Changing a minibinder against a Corynebacterium DUF294 domain-containing protein

The target is a DUF294 domain-containing protein from Corynebacterium, possibly just one domain of it.

Target sequence: MVVNIRENLMIPTVKIARWAAHKAGSLAPTTAQRLVDARGVLTNDEVDALTQVWTSALSLQSKRWMDHIHDQETTAWELPALQRATFGASARLLSEVLRSVEAREIDTK

Starting binder: MSLSLEEILEEALKRYEGMPGEEILMDIQEIFILKMKEYLEKLDEIAPEVFAGVDPENFEENKDEIVKNAAIEIMKKMLEVVKENN

Folding the sequences together gives this model.
């Protein structure tokens, strides 16, 4: 299974944070602050999940950079066990938030 | 009128003087994801080279300072790339 830290974790988190901050009327300049400002548009659990996804994705990326790895893409089983578990947990959290937000947006239309 | 790519990076570097290293590295990623997607491949070439120079033993003892210095160096190198493309 091929995974991509930037495409699977970072980009969706940035996009959700921008959407939620816009809806909350926030002009915050960073993803972390946008998530804080988005409480109310996103539940507290969703904000905490996305914050963890963002932080974990950066940690994964930084560890790979220290190993002189250029690619954001890798086969999942080539990741060390802890990194693979972190990626999987982050991807699941992100998917759960996306599903929850989409369900709410359908109901409010 | 929007800022040029060079101006965006120069303004970012000014902001970094007062920021923790993790926040700087996050801001770099966000800038390139949102505003400079065409430079993401170059970022992925430069960032590992900067981080590969980090001593693993020193990293565990001085993580924030080392990440901050690496992130600023990455952004300075990216600024030079943007200047060369203009």
């Amino acid at each position: 299974m091929v995974v991509n830290i930037r495409e699977n974790l970072m980009i969706p988190t940035v996009k959700i944070a921008r959407w939620a901050a816009h809806k909350a009327g926030s002009l915050a300049p960073t993803t972390a602050q946008r998530l804080v400002d988005a409480r109310g548009v996103l539940t507290n659990d969703e904000v905490d999940a996305l914050t963890q996804v963002w932080t974990s994705a950066l940690s994964l990326q930084s560890k790979r950079w220290m190993d002189h790895i250029h690619d954001q893409e890798t086969t999942a089983w080539e990741l060390p066990a802890l990194q693979r578990a972190t990626f999987g947990a982050s991807a699941r959290l992100l998917s759960e938030v996306l599903r929850s937000v989409e369900a709410r947006e359908i109901d409010t239309k | 009128m929007s800022l040029s790519l060079e101006e965006i990076l120069e303004e970012a570097l000014k902001r970094y003087e007062g920021m923790p290293g993790e926040e700087i590295l996050m801001d770099i990623q966000e800038i390139f994801i949102l505003k400079m997607k065409e430079y993401l491949e170059k970022l992925d070439e430069i960032a590992p080279e900067v981080f590969a120079g980090v001593d693993p033993e020193n990293f565990e003892e001085n993580k924030d300072e080392i990440v901050k210095n690496a992130a600023i160096e990455i952004m300075k190198k990216m600024l030079e790339v943007v200047k060369e493309n203009n």

The structures here are computer models, and every effect on binding is predicted from them rather than measured.

The first mutant is D44A. Binder Asp44, on helix 3, forms a salt bridge with target Arg6. Under this change, predicted affinity goes down sharply. No reliable pose emerges, probably because alanine leaves the arginine without its negative partner. The starting sequence remains the working design.

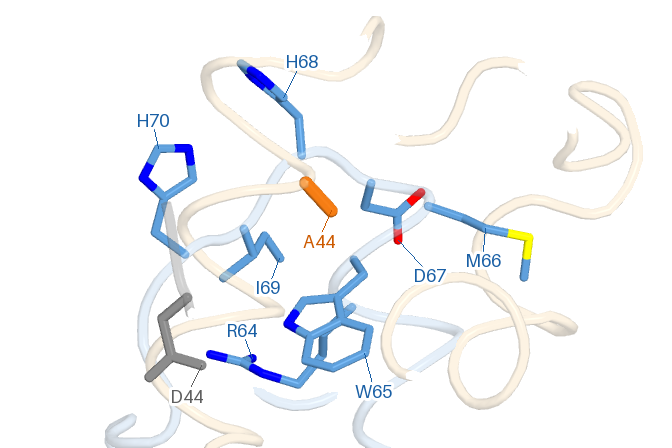
D44A overlaid on the earlier pose near target Trp65, His68 and His70, with the old side chain gray, the new one orange and target residues blue. Only one of the repeated predictions is pictured each time, with dashes for its possible hydrogen bonds; the text follows the consensus of the predictions, so the two can differ.

Next come Q29F and P48K together. Binder Gln29, on helix 2, hydrogen bonds to target Arg6 and Gln61 and touches Met10, while binder Pro48, on helix 3, rests against target Trp65, His68, Ile69 and His70. The prediction is a much worse binder, and both changes are dropped. There is no trustworthy pose to inspect. Phenylalanine cannot make glutamine's hydrogen bonds and lysine is long and charged, so either could be responsible.

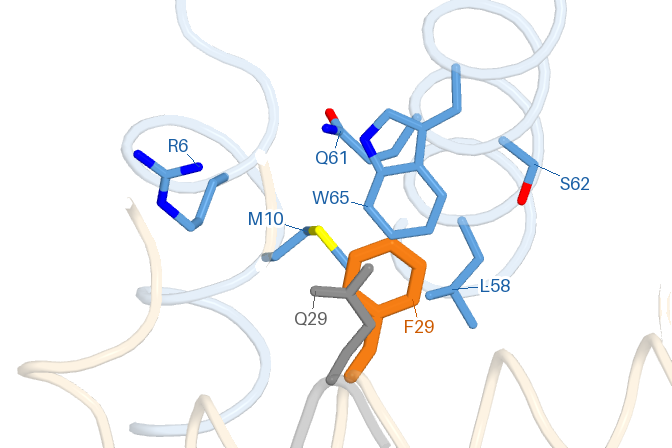
Q29F among target Arg6, Met10, Leu58, Gln61 and Trp65.

Another mutant combines L25H, E30F, E49Q and A52Q. On binder helix 2, Leu25 lies against target Leu58 and Trp65, and binder Glu30 hydrogen bonds to target Thr31 and pairs with Arg34. On helix 3, Glu49 grazes target His68 and binder Ala52 sits against it. Computed affinity turns out far lower, so nothing is kept. The model cannot place the binder reliably. Losing Glu30's polar contacts is one plausible cause, but the changes cannot be separated.

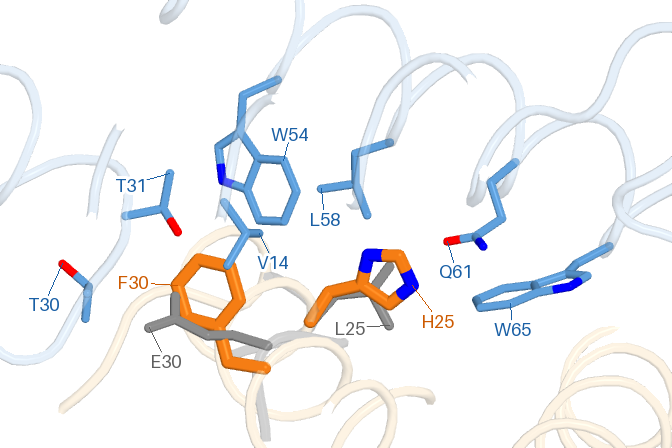
E30F and L25H overlaid on the earlier pose near target Thr31, Trp54, Leu58 and Trp65.

P56S alters a binder loop proline that has no consistent contact with the target. With this change, the binder's predicted hold tightens, and the mutant becomes the working design. Ser56 only brushes target Ile69 and His70, while binder Met26 gains contact with target Ser59. A more flexible loop may let the helices settle better, though such light contacts explain little.

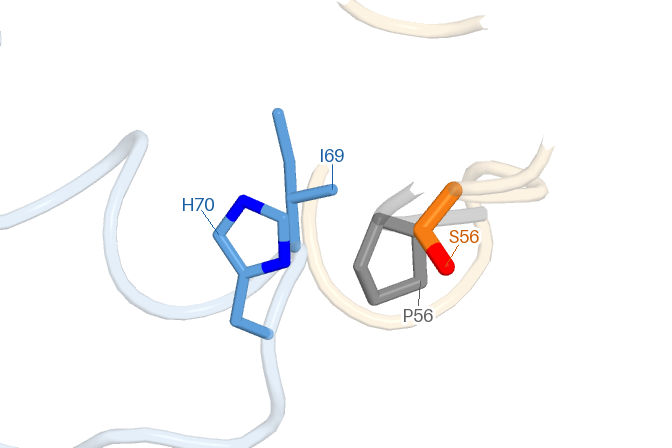
P56S near target Ile69 and His70, with the old binder overlaid on the new pose.

L40E replaces a leucine on binder helix 3 that leans against target Arg6. The predicted consequence for complex formation is a large loss, so Leu40 stays. Glu40 does form a salt bridge with Arg6, and binder Asp44 and Glu49 pick up contacts with target His70. However, the new carboxylate sits near target Glu7. That repulsion, along with the lost nonpolar packing, probably outweighs the gains.

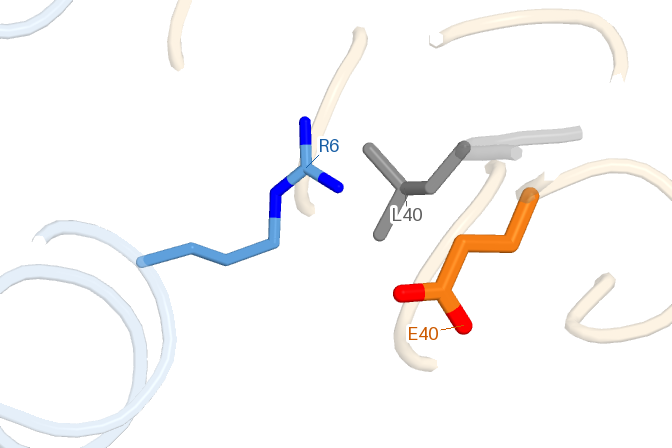
L40E beside target Arg6.

Q29L is tried alone. In the working design, binder Gln29 now hydrogen bonds to target Ser62 and the Leu58 backbone, and fits against Leu58, Gln61 and Trp65. Under Q29L, modelled affinity falls steeply, and glutamine is retained. The pose shifts, Leu29 touches only target Trp65, and binder Met26 loses target Ser59. Leucine is similar in size, which suggests that the amide's hydrogen bonds help position helix 2.

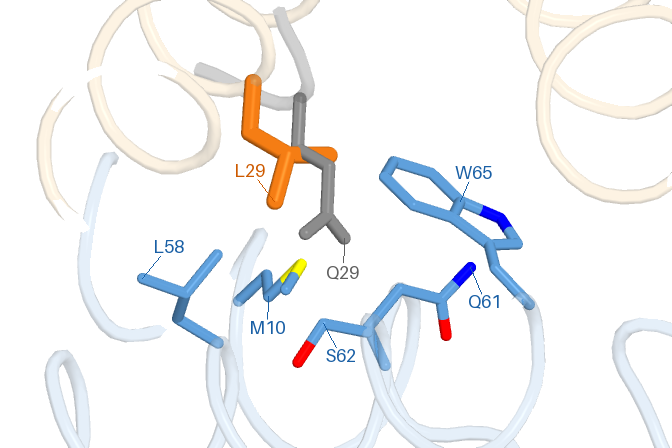
Q29L among target Leu58, Gln61, Ser62 and Trp65.

F51V changes a residue on binder helix 3 whose ring lies against target Trp65, Met66 and Ile69. This is expected to be a far worse binder, so Phe51 stays. No dependable pose is found. Valine is probably too short to cover this hydrophobic patch, and it is also less suited to a helix.

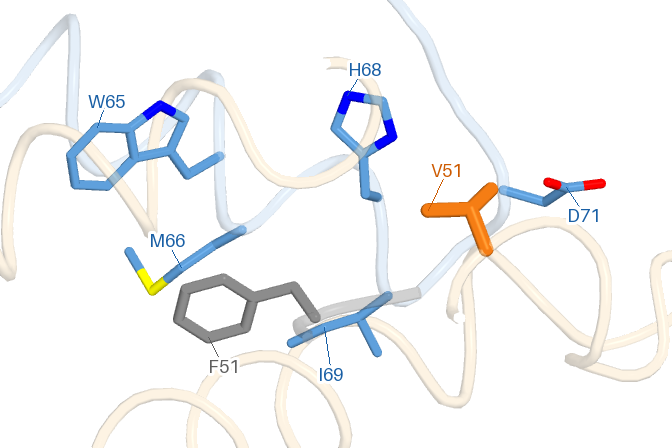
F51V overlaid on the earlier pose near target Trp65, Met66 and Ile69.

Q29F, L34D, L43F and A52E arrive together. Binder Gln29 has its bonds to target Leu58 and Ser62, binder Leu34 and Leu43 touch target Val14 and Trp65 respectively, and binder Ala52 skims target His68. Predicted affinity comes out much lower, and the set is discarded. In a shifted pose, binder Phe29 meets target Met10, Leu58, Gln61 and Trp65, and binder Asp34 forms a salt bridge with target Arg18. Binder Phe43 and Glu52 keep the old partners, but Pro48 loses target His68. The new contacts may not make up for Gln29's hydrogen bonds, although no change is isolated here.

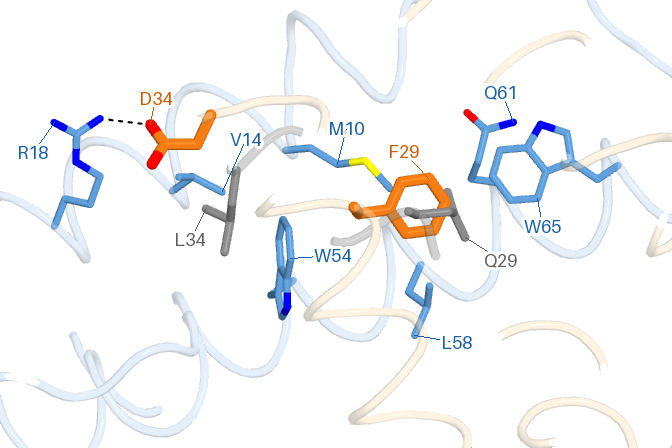
Q29F and L34D with target Met10, Val14, Arg18, Leu58 and Trp65.

The next pair is M26K and E41D. Binder Met26, on helix 2, touches target Leu58 and Ser59, while binder Glu41, on helix 3, has no lasting contact. With these changes, the modelled grip tightens, and both join the working design. Lys26 still lies against Leu58, and Asp41 stays off the target. Lysine's carbon chain can presumably stand in for methionine, but the contacts do not explain the gain.

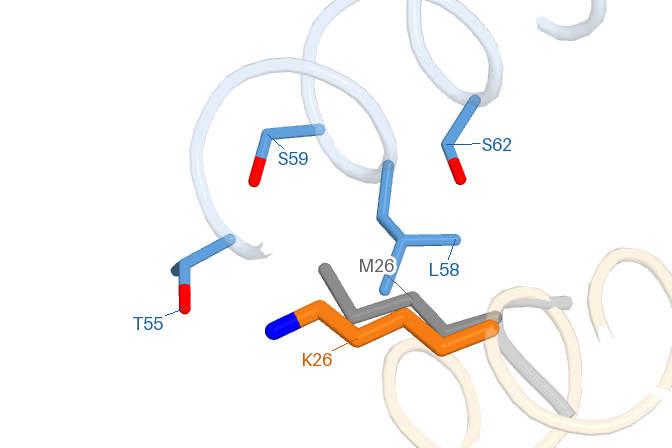
M26K near target Thr55, Leu58, Ser59 and Ser62.

M1G, L34N, M36G and K37P follow. Binder Leu34, on helix 2, touches target Val14. The binder's loop residues Met1 and Met36, and Lys37 on helix 3, make no regular contact. The computed effect on complex formation is a gain, and all four are carried forward. Asn34 hydrogen bonds to target Thr31 and Arg34 and, through its backbone, to Arg18. Binder Glu30 trades a hydrogen bond to target Thr31 for packing and gains bonds to target Trp54 and the Ala32 backbone. Asparagine seems to suit this polar patch, but Gly36 and Pro37, which like Gly1 remain off the target, could also help by reshaping the turn.

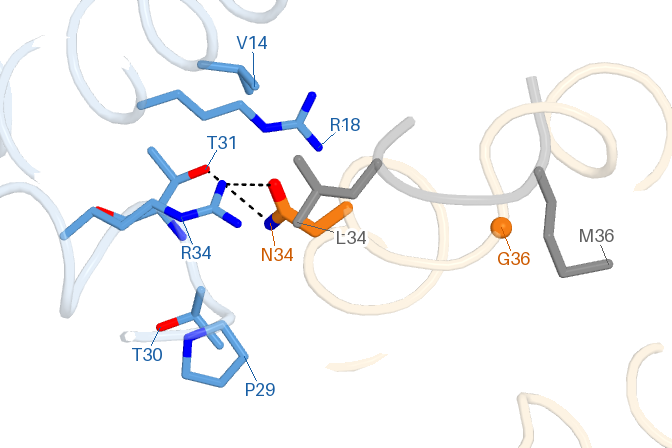
L34N and M36G with target Val14, Arg18, Thr31 and Arg34.

D44I returns to binder Asp44, which now hydrogen bonds to target Trp65 and Gln72 as well as pairing with Arg6. Under D44I, predicted affinity drops a long way, and aspartate stays. The binder has no convincing pose. Since small and larger nonpolar residues both fare badly here, the carboxylate is probably what matters.

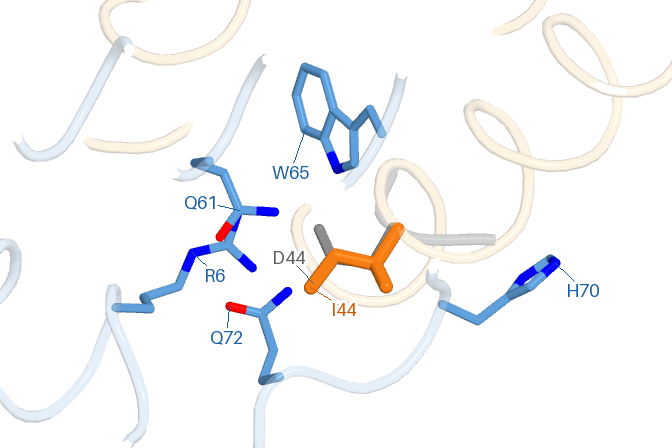
D44I overlaid on the earlier pose near target Arg6, Trp65 and Gln72.

Another mutant carries Q29I, E30N, L40D and F51N. Binder Gln29 bonds to target Leu58 and Ser62, and binder Glu30 to target Thr31, Ala32 and Trp54. Binder Leu40 touches target Arg6, and binder Phe51 covers target Trp65 and Met66. This is predicted to be a much poorer binder and is set aside. Its placement is too uncertain to read contacts from. The loss fits the earlier single changes at positions 29, 40 and 51, and says little about E30N itself.

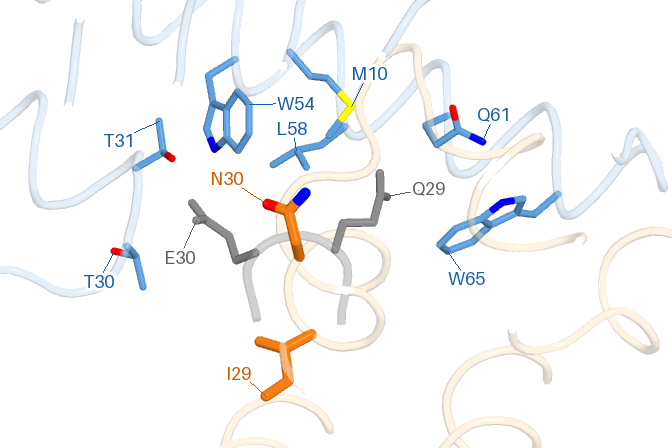
Q29I and E30N overlaid on the earlier pose near target Thr31, Trp54, Leu58 and Gln61.

E22R, K35L, L40F and F51H are then combined. On binder helix 2, Glu22 and Lys35 lightly touch target Met66 and Pro29 respectively, while binder Leu40 and Phe51 sit as just described. Expected affinity proves far lower, leaving the working design as it is. Arg22 and Leu35 make no stable contact, Phe40 touches target Arg6 and Met10, and binder His51 keeps phenylalanine's partners. Yet the pose moves, and binder Asn34, Asp44 and Pro48 lose contacts. Extra bulk at 40 or a more polar ring at 51 might be the cause.

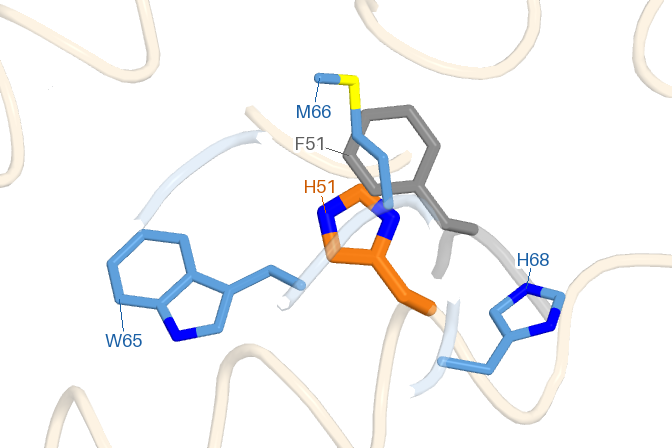
F51H beside target Trp65, Met66 and His68.

F59V changes a residue on binder helix 4 that only just reaches target Met66. With it, the predicted hold loosens, so Phe59 is kept. Val59 meets target Ile69 and His70, and binder Glu22 and Leu25 settle against Met66. Meanwhile, binder Asp44 exchanges its hydrogen bonds to target Trp65 and Gln72 for bonding to Gln61. The ring may be supporting the interface indirectly.

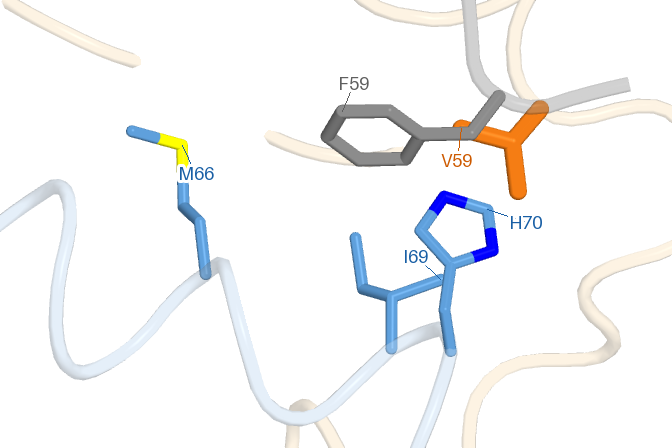
F59V near target Met66, Ile69 and His70.

P48G removes the binder ring nestled among target Trp65, His68, Ile69 and His70. The modelled result for complex formation is a loss, and proline stays. Gly48 merely grazes His68. Binder Leu40 and Asp41 gain contacts with target Arg6, but binder Asp44 loses target Gln72, and binder Phe51 loses its backbone bond to His68. Proline probably supplies both shape and rigidity.

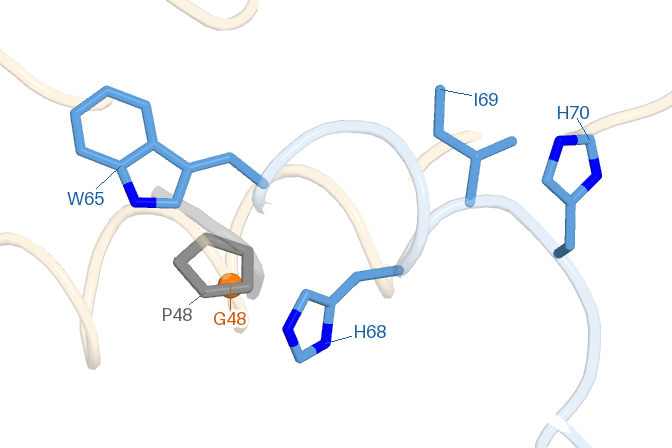
P48G among target Trp65, His68, Ile69 and His70.

E45S shortens a residue on binder helix 3 in glancing contact with target His70. Under E45S, predicted affinity holds about steady, and the change is not adopted. Ser45 touches His70 just as lightly, suggesting that neither side chain contributes much.

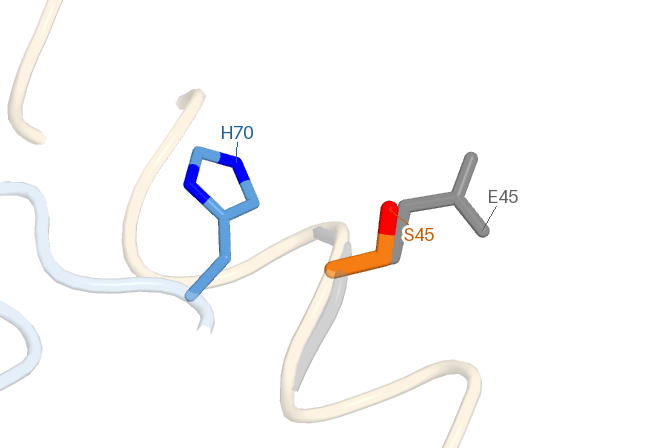
E45S beside target His70.

A52Y enlarges the binder alanine that rests on target His68. The prediction is a worse binder, so alanine stays. Tyr52 still lies against His68, and the contacts give no clear reason, though the ring may be awkward to accommodate.

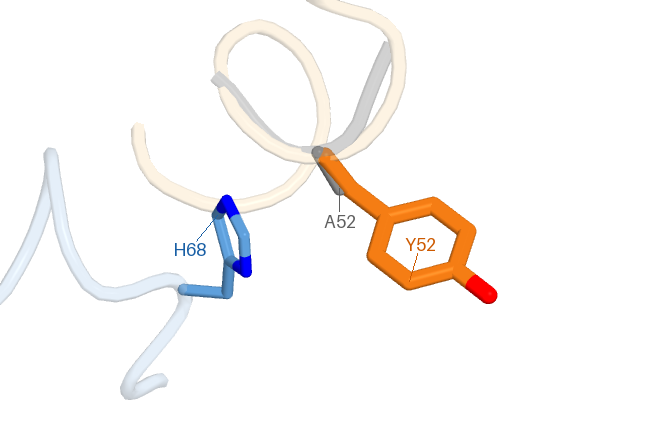
A52Y beside target His68.

The best design overall carries M1G, M26K, L34N, M36G, K37P, E41D and P56S. It is predicted to bind far better than the start, with a confidently modelled interface.

Final binder: GSLSLEEILEEALKRYEGMPGEEILKDIQEIFINKGPEYLDKLDEIAPEVFAGVDSENFEENKDEIVKNAAIEIMKKMLEVVKENN

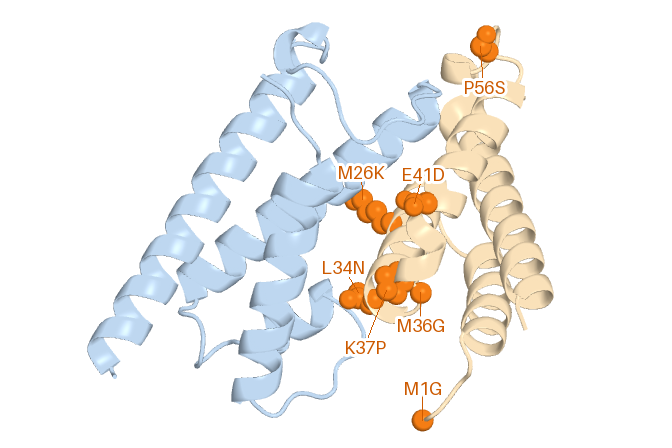
The whole final complex, with the target pale blue, the binder pale orange and side chains that differ from the start as orange spheres.

The predictions favor a binder whose helices 2 and 3 surround target Trp65 with nonpolar side chains, here binder Leu25, Leu43, Ala47, Pro48 and Phe51. Single changes support proline at 48, a large hydrophobic ring at 51, a small residue at 52 and phenylalanine at 59. They also support two polar anchors, an amide at 29 for target Ser62 and the Leu58 backbone, and a carboxylate at 44 for target Arg6, with binder Leu40 alongside. Binder Glu30 and Asn34 appear to suit the polar patch around target Thr31, though that evidence, like the case for binder Lys26, comes only from combined changes.

The predictions argue against nonpolar residues at either anchor, an acid at 40 near target Glu7, and shrinking positions 48, 51 or 59. They leave more room in the binder's loops and at the edges of the interface, as with serine at 56.